Nanobody variants against a bacterial Mrr-like N-terminal domain

The target, from a bacterial restriction system Mrr-like N-terminal domain-containing protein: MPIPDYQTLMLPLLRLAGDAQEHRFRDAVEQLAVEFGISDEERSAMLPSGTAPLFDNRVGWARTYLKQAALIESRKRGVFRITPTGAELLSKNPSPLLSHNLSLP

The starting binder, a nanobody (VHH): EVQLVESGGGVVQPGGSLRLSCAASGFTVSEPPLYWYRQAAGIERELIASIIFKDDTYYVDSVKGRFTISRDNSENTMYLQMNSLRAEDTGLYYCAALILVEDDGPPEAIKYWGQGTLVTVSS

Co-folded model of the target and the binder:
Amino acid sequence: MPIPDYQTLMLPLLRLAGDAQEHRFRDAVEQLAVEFGISDEERSAMLPSGTAPLFDNRVGWARTYLKQAALIESRKRGVFRITPTGAELLSKNPSPLLSHNLSLP
Amino acid sequence: EVQLVESGGGVVQPGGSLRLSCAASGFTVSEPPLYWYRQAAGIERELIASIIFKDDTYYVDSVKGRFTISRDNSENTMYLQMNSLRAEDTGLYYCAALILVEDDGPPEAIKYWGQGTLVTVSS
């Protein structure tokens, strides 16, 4: 399977935060890698620029768009938590393709 | 160092065309979301076009069908083709990029701006 794009990762990332507890970004990346069956080889694949692993970068973009939509929040670097708005959205069993419904910054 | 430099602005008659360029350095234009904004005198800067992942594009209604955003990896440059220009298109045009920056911590998205290029549509 190809490495999932950031759109595919948005809802799983939000669901991961659905316990309303604080989550570390690095832990979330590892959990999503397990969920999507991302191999060690895929985890090592880099962006064309060589600046970051592709999968990690895509999780970073998923988190960015969730924050921009106010579905998660971060009170300190490296951690995030679901907001009440994010929890309400999860309760409605939303579509996997969230980014098409979110405003651009 | 991330830099964006706009060019191609000028004076043009109504109905005319201009192509704006946004030359990028410090990042690859194919990777991040890129934007064009414009600012008319006395008004807030407004988003008018974007190009994001998989080259998905967005345009505000007032420019849809007249403006086309694109990017060229070989020149590391983003473009805005502006056709059928109107007086209300007059303003200062800015390009912007949203860059996912990694330091000692988790990645953070930071928006970078150019200095702007002036477009004047008048007879």
């Amino acid at each position: 399977m190809p490495i999932p794009d950031y759109q595919t990762l948005m809802l799983p990332l939000l669901r991961l935060a659905g316990d309303a507890q604080e989550h570390r970004f690095r832990d979330a990346v590892e959990q999503l890698a397990v969920e999507f069956g991302i191999s060690d080889e895929e985890r090592s694949a880099m962006l064309p620029s060589g600046t970051a692993p592709l999968f990690d970068n895509r999780v970073g973009w998923a988190r960015t768009y969730l924050k921009q939509a106010a579905l998660i929040e971060s009170r300190k670097r490296g951690v995030f938590r679901i907001t009440p708005t994010g929890a309400e959205l999860l309760s409605k069993n939303p579509s996997p393709l969230l980014s098409h419904n979110l405003s651009l910054p | 160092e991330v830099q964006l430099v706009e060019s191609g602005g000028g004076v043009v008659q109504p109905g005319g065309s201009l192509r704006l360029s946004c030359a990028a350095s410090g990042f690859t234009v194919s990777e991040p979301p890129l934007y064009w904004y414009r600012q008319a005198a006395g008004i807030e800067r407004e988003l008018i076009a974007s190009i994001i992942f998989k080259d998905d594009t967005y345009y505000v209604d007032s420019v849809k069908g007249r403006f086309t955003i694109s990017r060229d990896n070989s020149e590391n440059t983003m473009y805005l083709q502006m056709n059928s220009l109107r007086a209300e298109d007059t303003g200062l045009y800015y390009c912007a990029a949203l860059i996912l920056v990694e330091d000692d911590g988790p990645p953070e998205a930071i928006k970078y701006w150019g200095q702007g290029t002036l477009v004047t549509v008048s007879s």

The target's site combines helix residues, including Tyr6, Phe25, Gly60, Trp61 and Tyr65, with loop residues such as Asp5, Ser49 and Arg77. The binder meets it with all three binding loops, CDR1, CDR2 and CDR3. Numbering is sequential along each chain and follows no antibody scheme.

All structures and binding changes here are computed, not measured. Each variant edits the reference, meaning the best binder so far, and replaces it only by outperforming it.

1. What does F53L do in CDR2? Result: Predicted binding is far weaker. Binder Phe53 rests against target Tyr6 and Trp61. The leucine variant cannot be placed reliably on the target, so there are no new contacts to explain the loss.

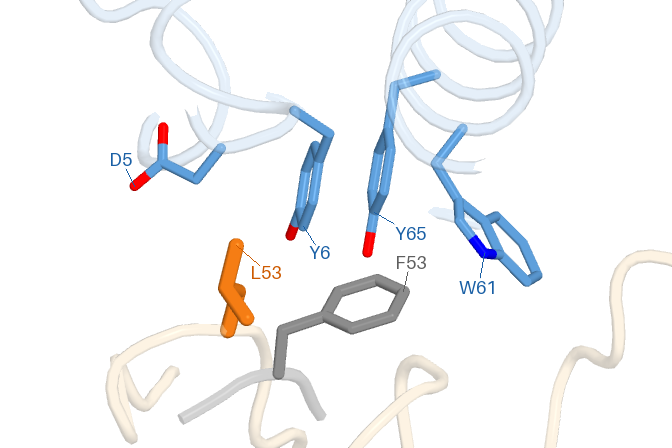
F53L near target Asp5, Tyr6, Trp61 and Tyr65, with the old side chain gray, the new one orange and target residues blue. Here and below, any dashes link polar atoms that lie close in one sampled model; the discussion ignores those that don't recur across predictions.

2. How does E31D+L100R fare? Result: It greatly underperforms in silico. Binder Glu31, in CDR1, hydrogen-bonds to target Ser49, while binder Leu100, in CDR3, lies against target Gly60 and Trp61. The variant's position is uncertain; a shorter acid, a charge on a nonpolar surface, or both may be responsible.

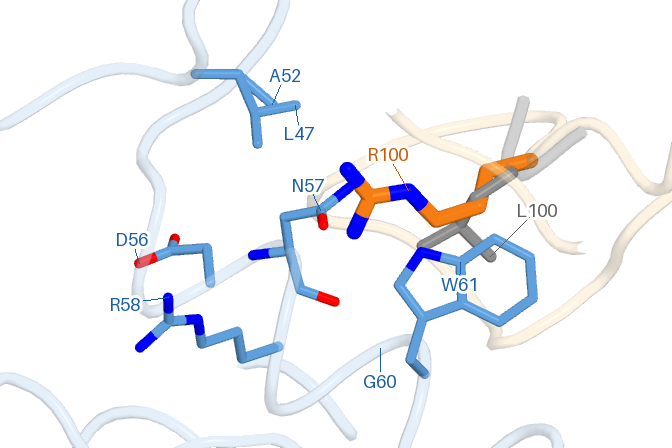
L100R laid onto the reference pose, near target Asn57, Gly60 and Trp61.

3. What follows from E31R alone? Result: It is predicted to impair binding severely. No dependable complex emerges. Arginine is longer and oppositely charged, and probably cannot reproduce the glutamate's hydrogen bonds to target Ser49.

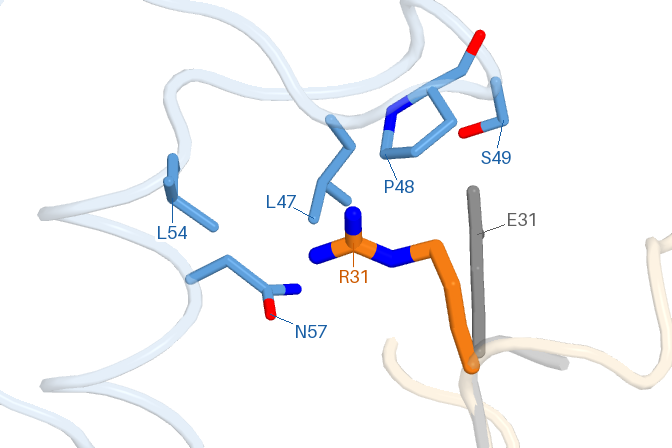
E31R laid onto the reference pose, near target Leu47, Pro48 and Ser49.

4. How does F53L+P106S compare? Result: It outperforms in silico and becomes the reference. Binder Leu53 keeps target Tyr6 and Trp61 and adds Tyr65. In CDR3, Ser106 retains the proline's contact with target Gly78 but not Arg77. Binder Lys54 also gains a hydrogen bond to target Gln7. Only P106S separates this from variant 1, so serine helps when Leu53 is present, perhaps by relaxing the loop.

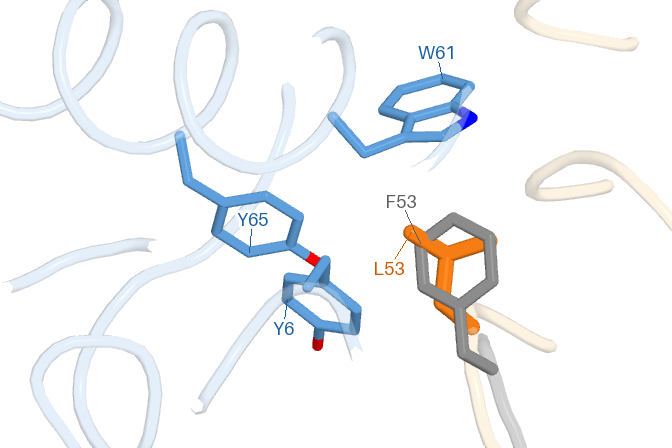
F53L beside target Tyr6, Trp61 and Tyr65.

5. What happens with G26Q+L100W? Result: The pair is computed to be highly unfavorable. Binder Gly26, in CDR1, only grazes target Thr51, whereas binder Leu100 sits against a target helix. Tryptophan may be too bulky there, but the variant has no trustworthy placement and neither edit is isolated.

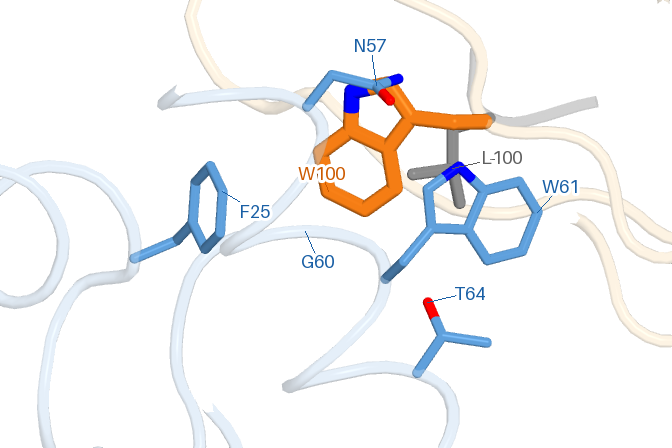
L100W with target Phe25, Asn57, Gly60, Trp61 and Thr64.

6. What is the effect of E31Y? Result: Predicted binding is much weaker. Binder Glu31 touches target Leu47 and Pro48 and hydrogen-bonds to the backbone and side chain of Ser49. Tyrosine instead bonds to target Arg58 and meets Trp61, and the binder shifts, its Leu53 leaving target Trp61. The new contacts apparently cannot replace the hold on the Ser49 loop.

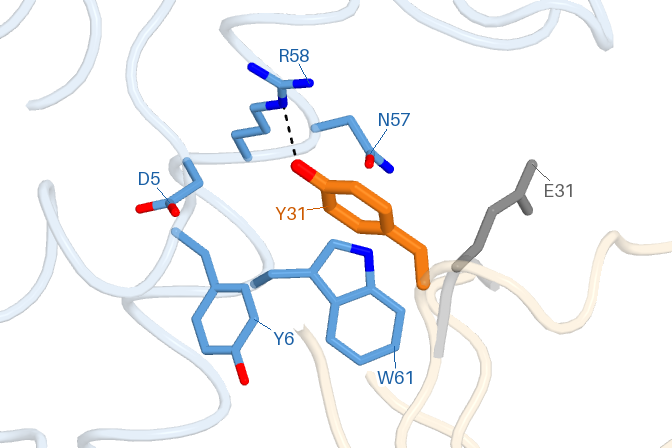
E31Y near target Asn57, Arg58 and Trp61, with the old binder laid onto the new pose.

7. Where does E31N+L100R stand? Result: It underperforms in silico by a wide margin. The modelled arrangement is unreliable. As in variant 2, the edits may disturb both the bonds to target Ser49 and the nonpolar fit at target Trp61.

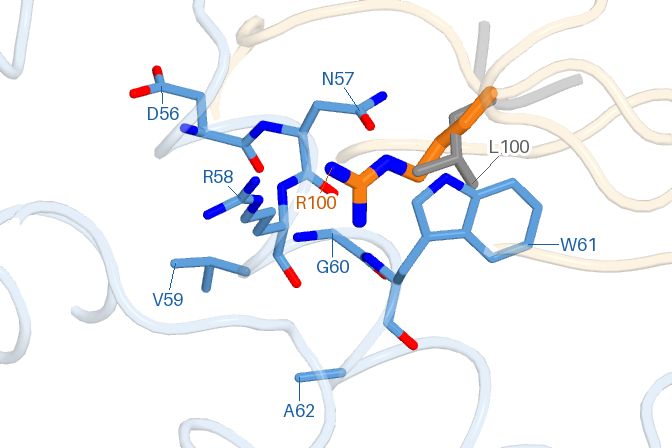
L100R laid onto the reference pose, near target Asp56, Asn57, Gly60 and Trp61.

8. What does D103L+P107L do in CDR3? Result: It is predicted to improve binding, and both edits carry forward. Binder Leu103 still touches target Arg77 but gives up the aspartate's salt bridge. Binder Leu107 keeps target Phe25 and adds target Asp56, while a backbone hydrogen bond to target Arg63 disappears. Binder Leu100 now also reaches target Asn57. Better packing may outweigh the lost polar bonds.

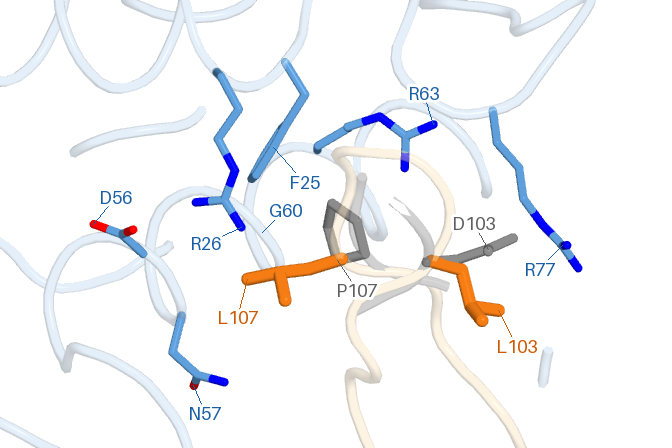
D103L+P107L with target Phe25, Asp56, Arg63 and Arg77.

9. How does P32N affect CDR1? Result: Predicted binding is stronger, making this the reference. Binder Pro32 has no consistent target contact, and Asn32 only brushes target Trp61. Binder Lys54 gains packing against target Asp5, while contacts with target Pro48 are lost. The benefit may be indirect, through a less constrained backbone.

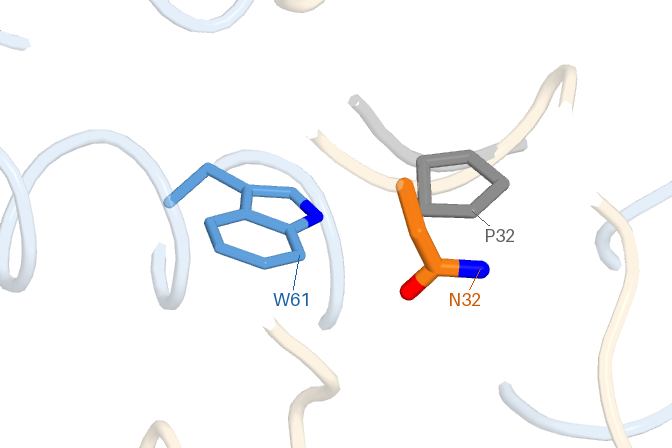
P32N beside target Trp61.

10. What comes of I110V? Result: Predicted binding is essentially unchanged, and the reference stays. Neither side chain at this CDR3 position engages the target consistently, which may be why removing a methyl group matters little.

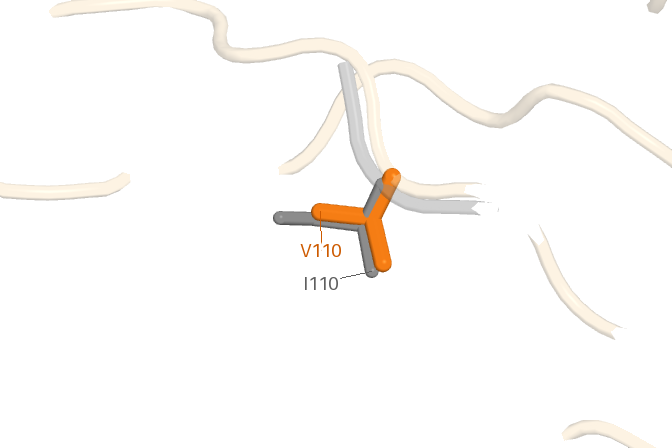
I110V, with no target residue near enough to draw.

11. How does D104R fare? Result: It is computed to be unfavorable. Binder Asp104, in CDR3, forms a salt bridge with target Arg77. Arginine keeps the contact but puts two positive charges together, probably turning attraction into repulsion.

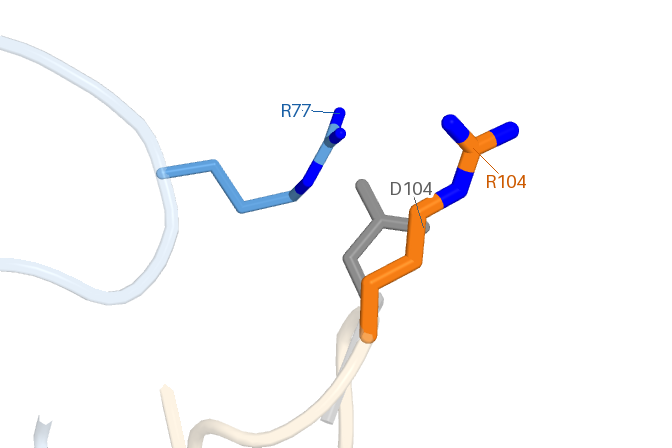
D104R beside target Arg77.

12. What does T28R+L100I change? Result: Predicted binding is far weaker. In CDR1, Arg28 makes fuller contact with target Ser49 than threonine does. Binder Ile100 keeps target Gly60 and Trp61 but loses Asn57. Branching nearer the backbone may spoil the fit, although the arginine could also contribute.

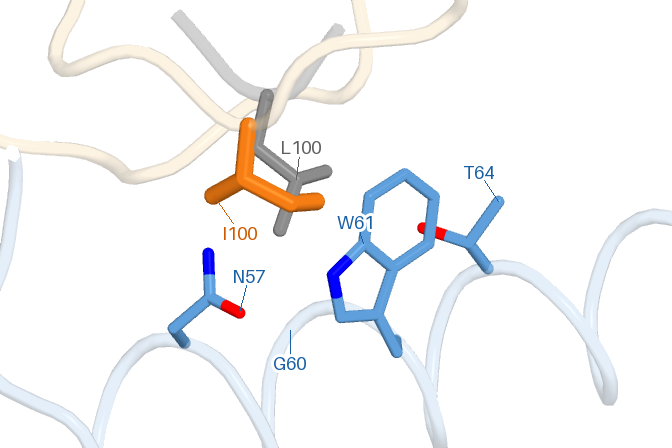
L100I with target Asn57, Gly60, Trp61 and Thr64.

13. What happens on reverting with L103D? Result: The variant performs about equally in silico, so Leu103 stays. Binder Asp103 regains its salt bridge to target Arg77, but binder Asp104 loses its own, suggesting that the acids trade one partner. This also hints that P107L matters more in variant 8.

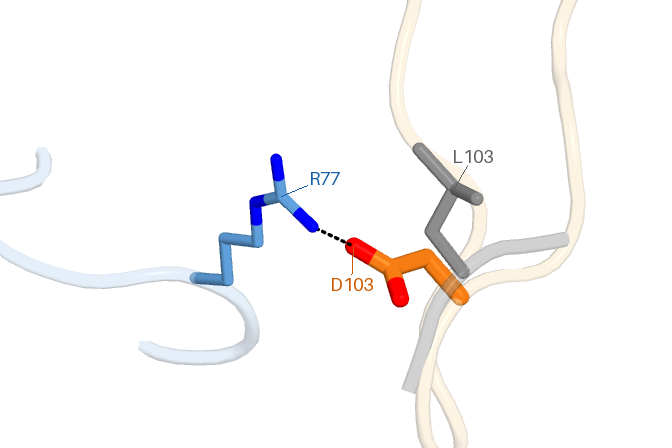
L103D beside target Arg77.

14. How does I99L compare? Result: It is predicted to impair binding. Binder Ile99, in CDR3, skims target Trp61, while leucine makes no lasting contact. The binder shifts, breaking its Lys54 salt bridge to target Asp5 and its Leu98 contact with target Trp61, though other contacts form. Ile99 may help position the loop.

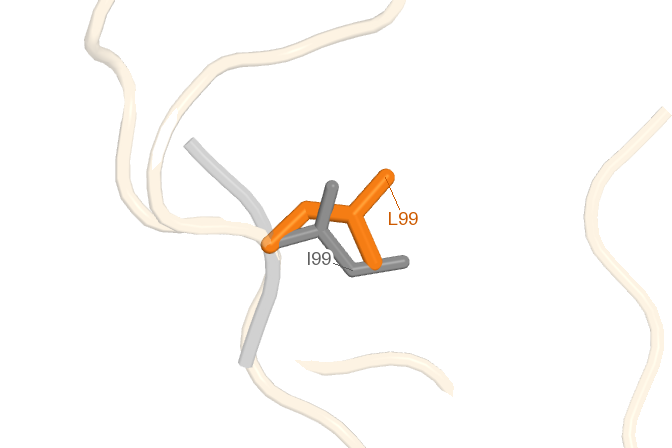
I99L with the old binder laid onto the new pose and no target residue near enough to draw.

15. What does S50L do in CDR2? Result: It underperforms in silico. Binder Ser50 lightly touches target Pro105, and leucine has no stable target contact. Binder Pro33 and Leu98 gain contacts with target Leu104 and Pro105 respectively, so the contacts do not readily explain the decline.

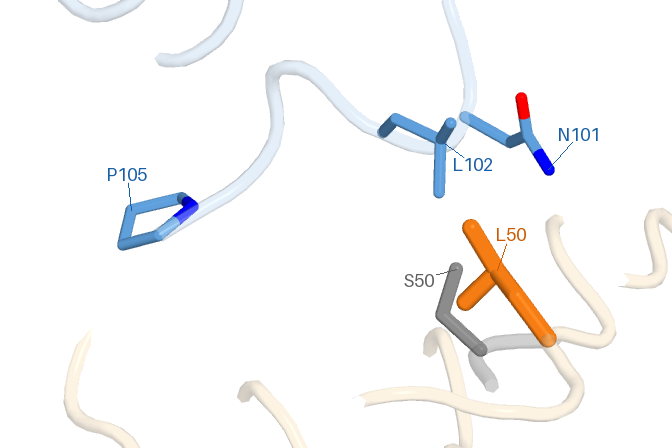
S50L near target Asn101, Leu102 and Pro105.

16. What follows from K54D+D56L in CDR2? Result: The pair is computed to be roughly neutral and is not kept. Binder position 54 exchanges a salt bridge with target Asp5 for a like-charge approach. Binder position 56 loses its hydrogen bond to target Gln7, leaving faint contact with target Tyr6 and Gln7. These polar bonds may contribute little, or the edits may offset each other.

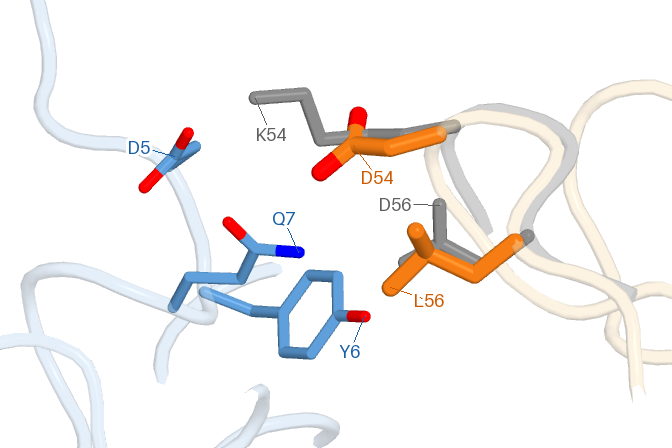
K54D+D56L with target Asp5, Tyr6 and Gln7.

17. Where does T28Y+L100G stand? Result: It is predicted to impair binding greatly. Binder Tyr28 leans more fully on target Ser49, but binder Gly100 loses target Asn57 and Gly60 and scarcely reaches Trp61. Removing the leucine side chain plausibly leaves a gap, though the edits are not separated.

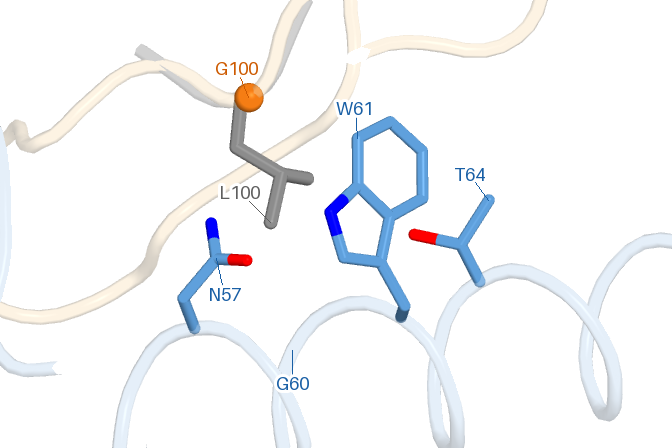
L100G with target Asn57, Gly60, Trp61 and Thr64.

18. What is the effect of L100W+S106Q? Result: It is computed to be very unfavorable. Binder Trp100 keeps the leucine's partners and adds target Phe25, while binder position 106 moves from target Phe25 to Arg77 and Gly78. Target Arg26 loses its salt bridge with binder Glu102 and its hydrogen bond with the backbone of binder Gly105. Either larger side chain may be distorting CDR3.

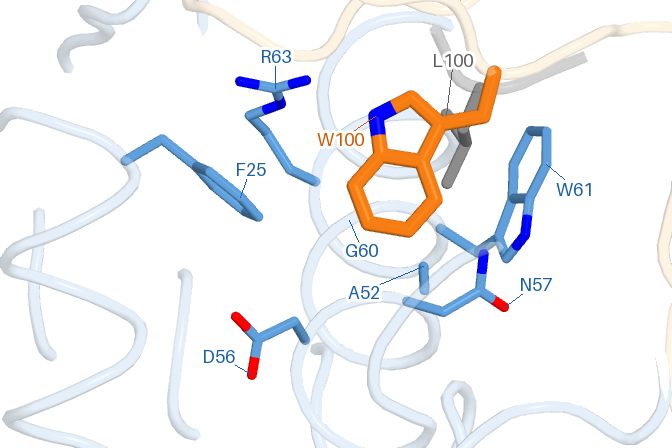
L100W with target Phe25, Asn57, Gly60 and Trp61.

19. How does L53H fare? Result: Predicted binding is about the same, and Leu53 stays. Histidine preserves contact with target Tyr6 and Trp61 and adds packing and a hydrogen bond with target Tyr65. The cost of burying a polar ring may cancel that gain.

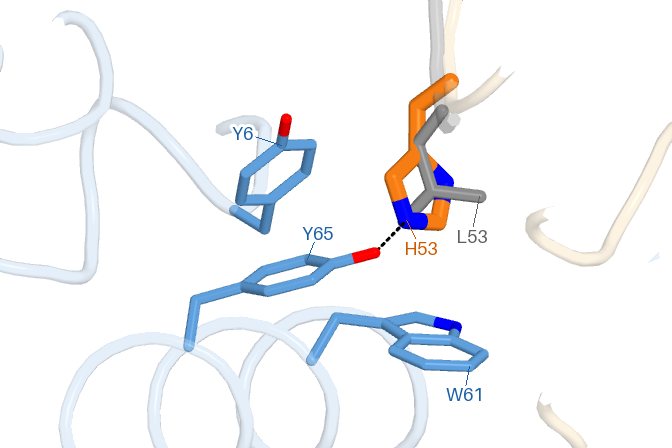
L53H beside target Tyr6, Trp61 and Tyr65.

The best design overall is variant 9, which carries P32N+F53L+D103L+P106S+P107L. It far outperforms the start in silico, and its interface is predicted with confidence.

Its sequence: EVQLVESGGGVVQPGGSLRLSCAASGFTVSENPLYWYRQAAGIERELIASIILKDDTYYVDSVKGRFTISRDNSENTMYLQMNSLRAEDTGLYYCAALILVELDGSLEAIKYWGQGTLVTVSS

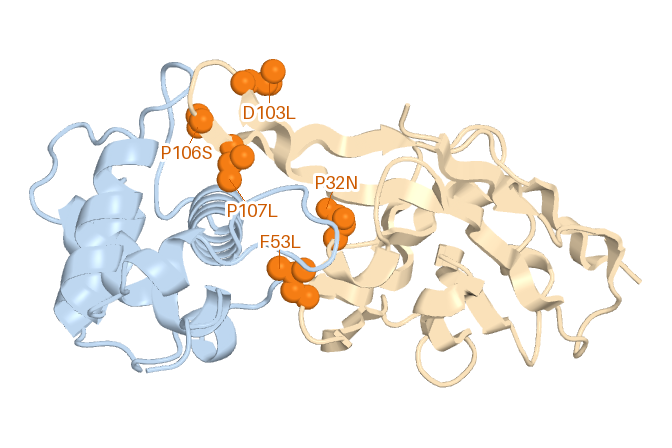
The final complex, with the target pale blue, the binder pale orange and side chains that differ from the start as orange spheres.

The predictions favor nonpolar cover around target Trp61, supplied by binder Pro33, Leu53, Leu98 and Leu100. Leucine is the best-supported choice at 100: every variant with arginine, tryptophan, isoleucine or glycine there fares far worse, although each carries a second edit. Position 53 accepts histidine as well as leucine. Glutamate is favored at binder position 31, where it hydrogen-bonds to target Ser49.

In CDR3, the predictions favor an acid at 104 facing target Arg77 and probably leucine at 107 against target Phe25, while 103 takes leucine or aspartate. Binder Glu102 and Glu108 form salt bridges with target Arg26 and Arg63, but neither is varied. Asparagine at binder position 32 and serine at 106, the latter alongside Leu53, are preferred to proline.

In the binder, the predictions argue against arginine or tyrosine at 31, a positive charge at 104, replacing Leu100, and leucine at 50 or 99, positions that matter despite minimal contact with the target.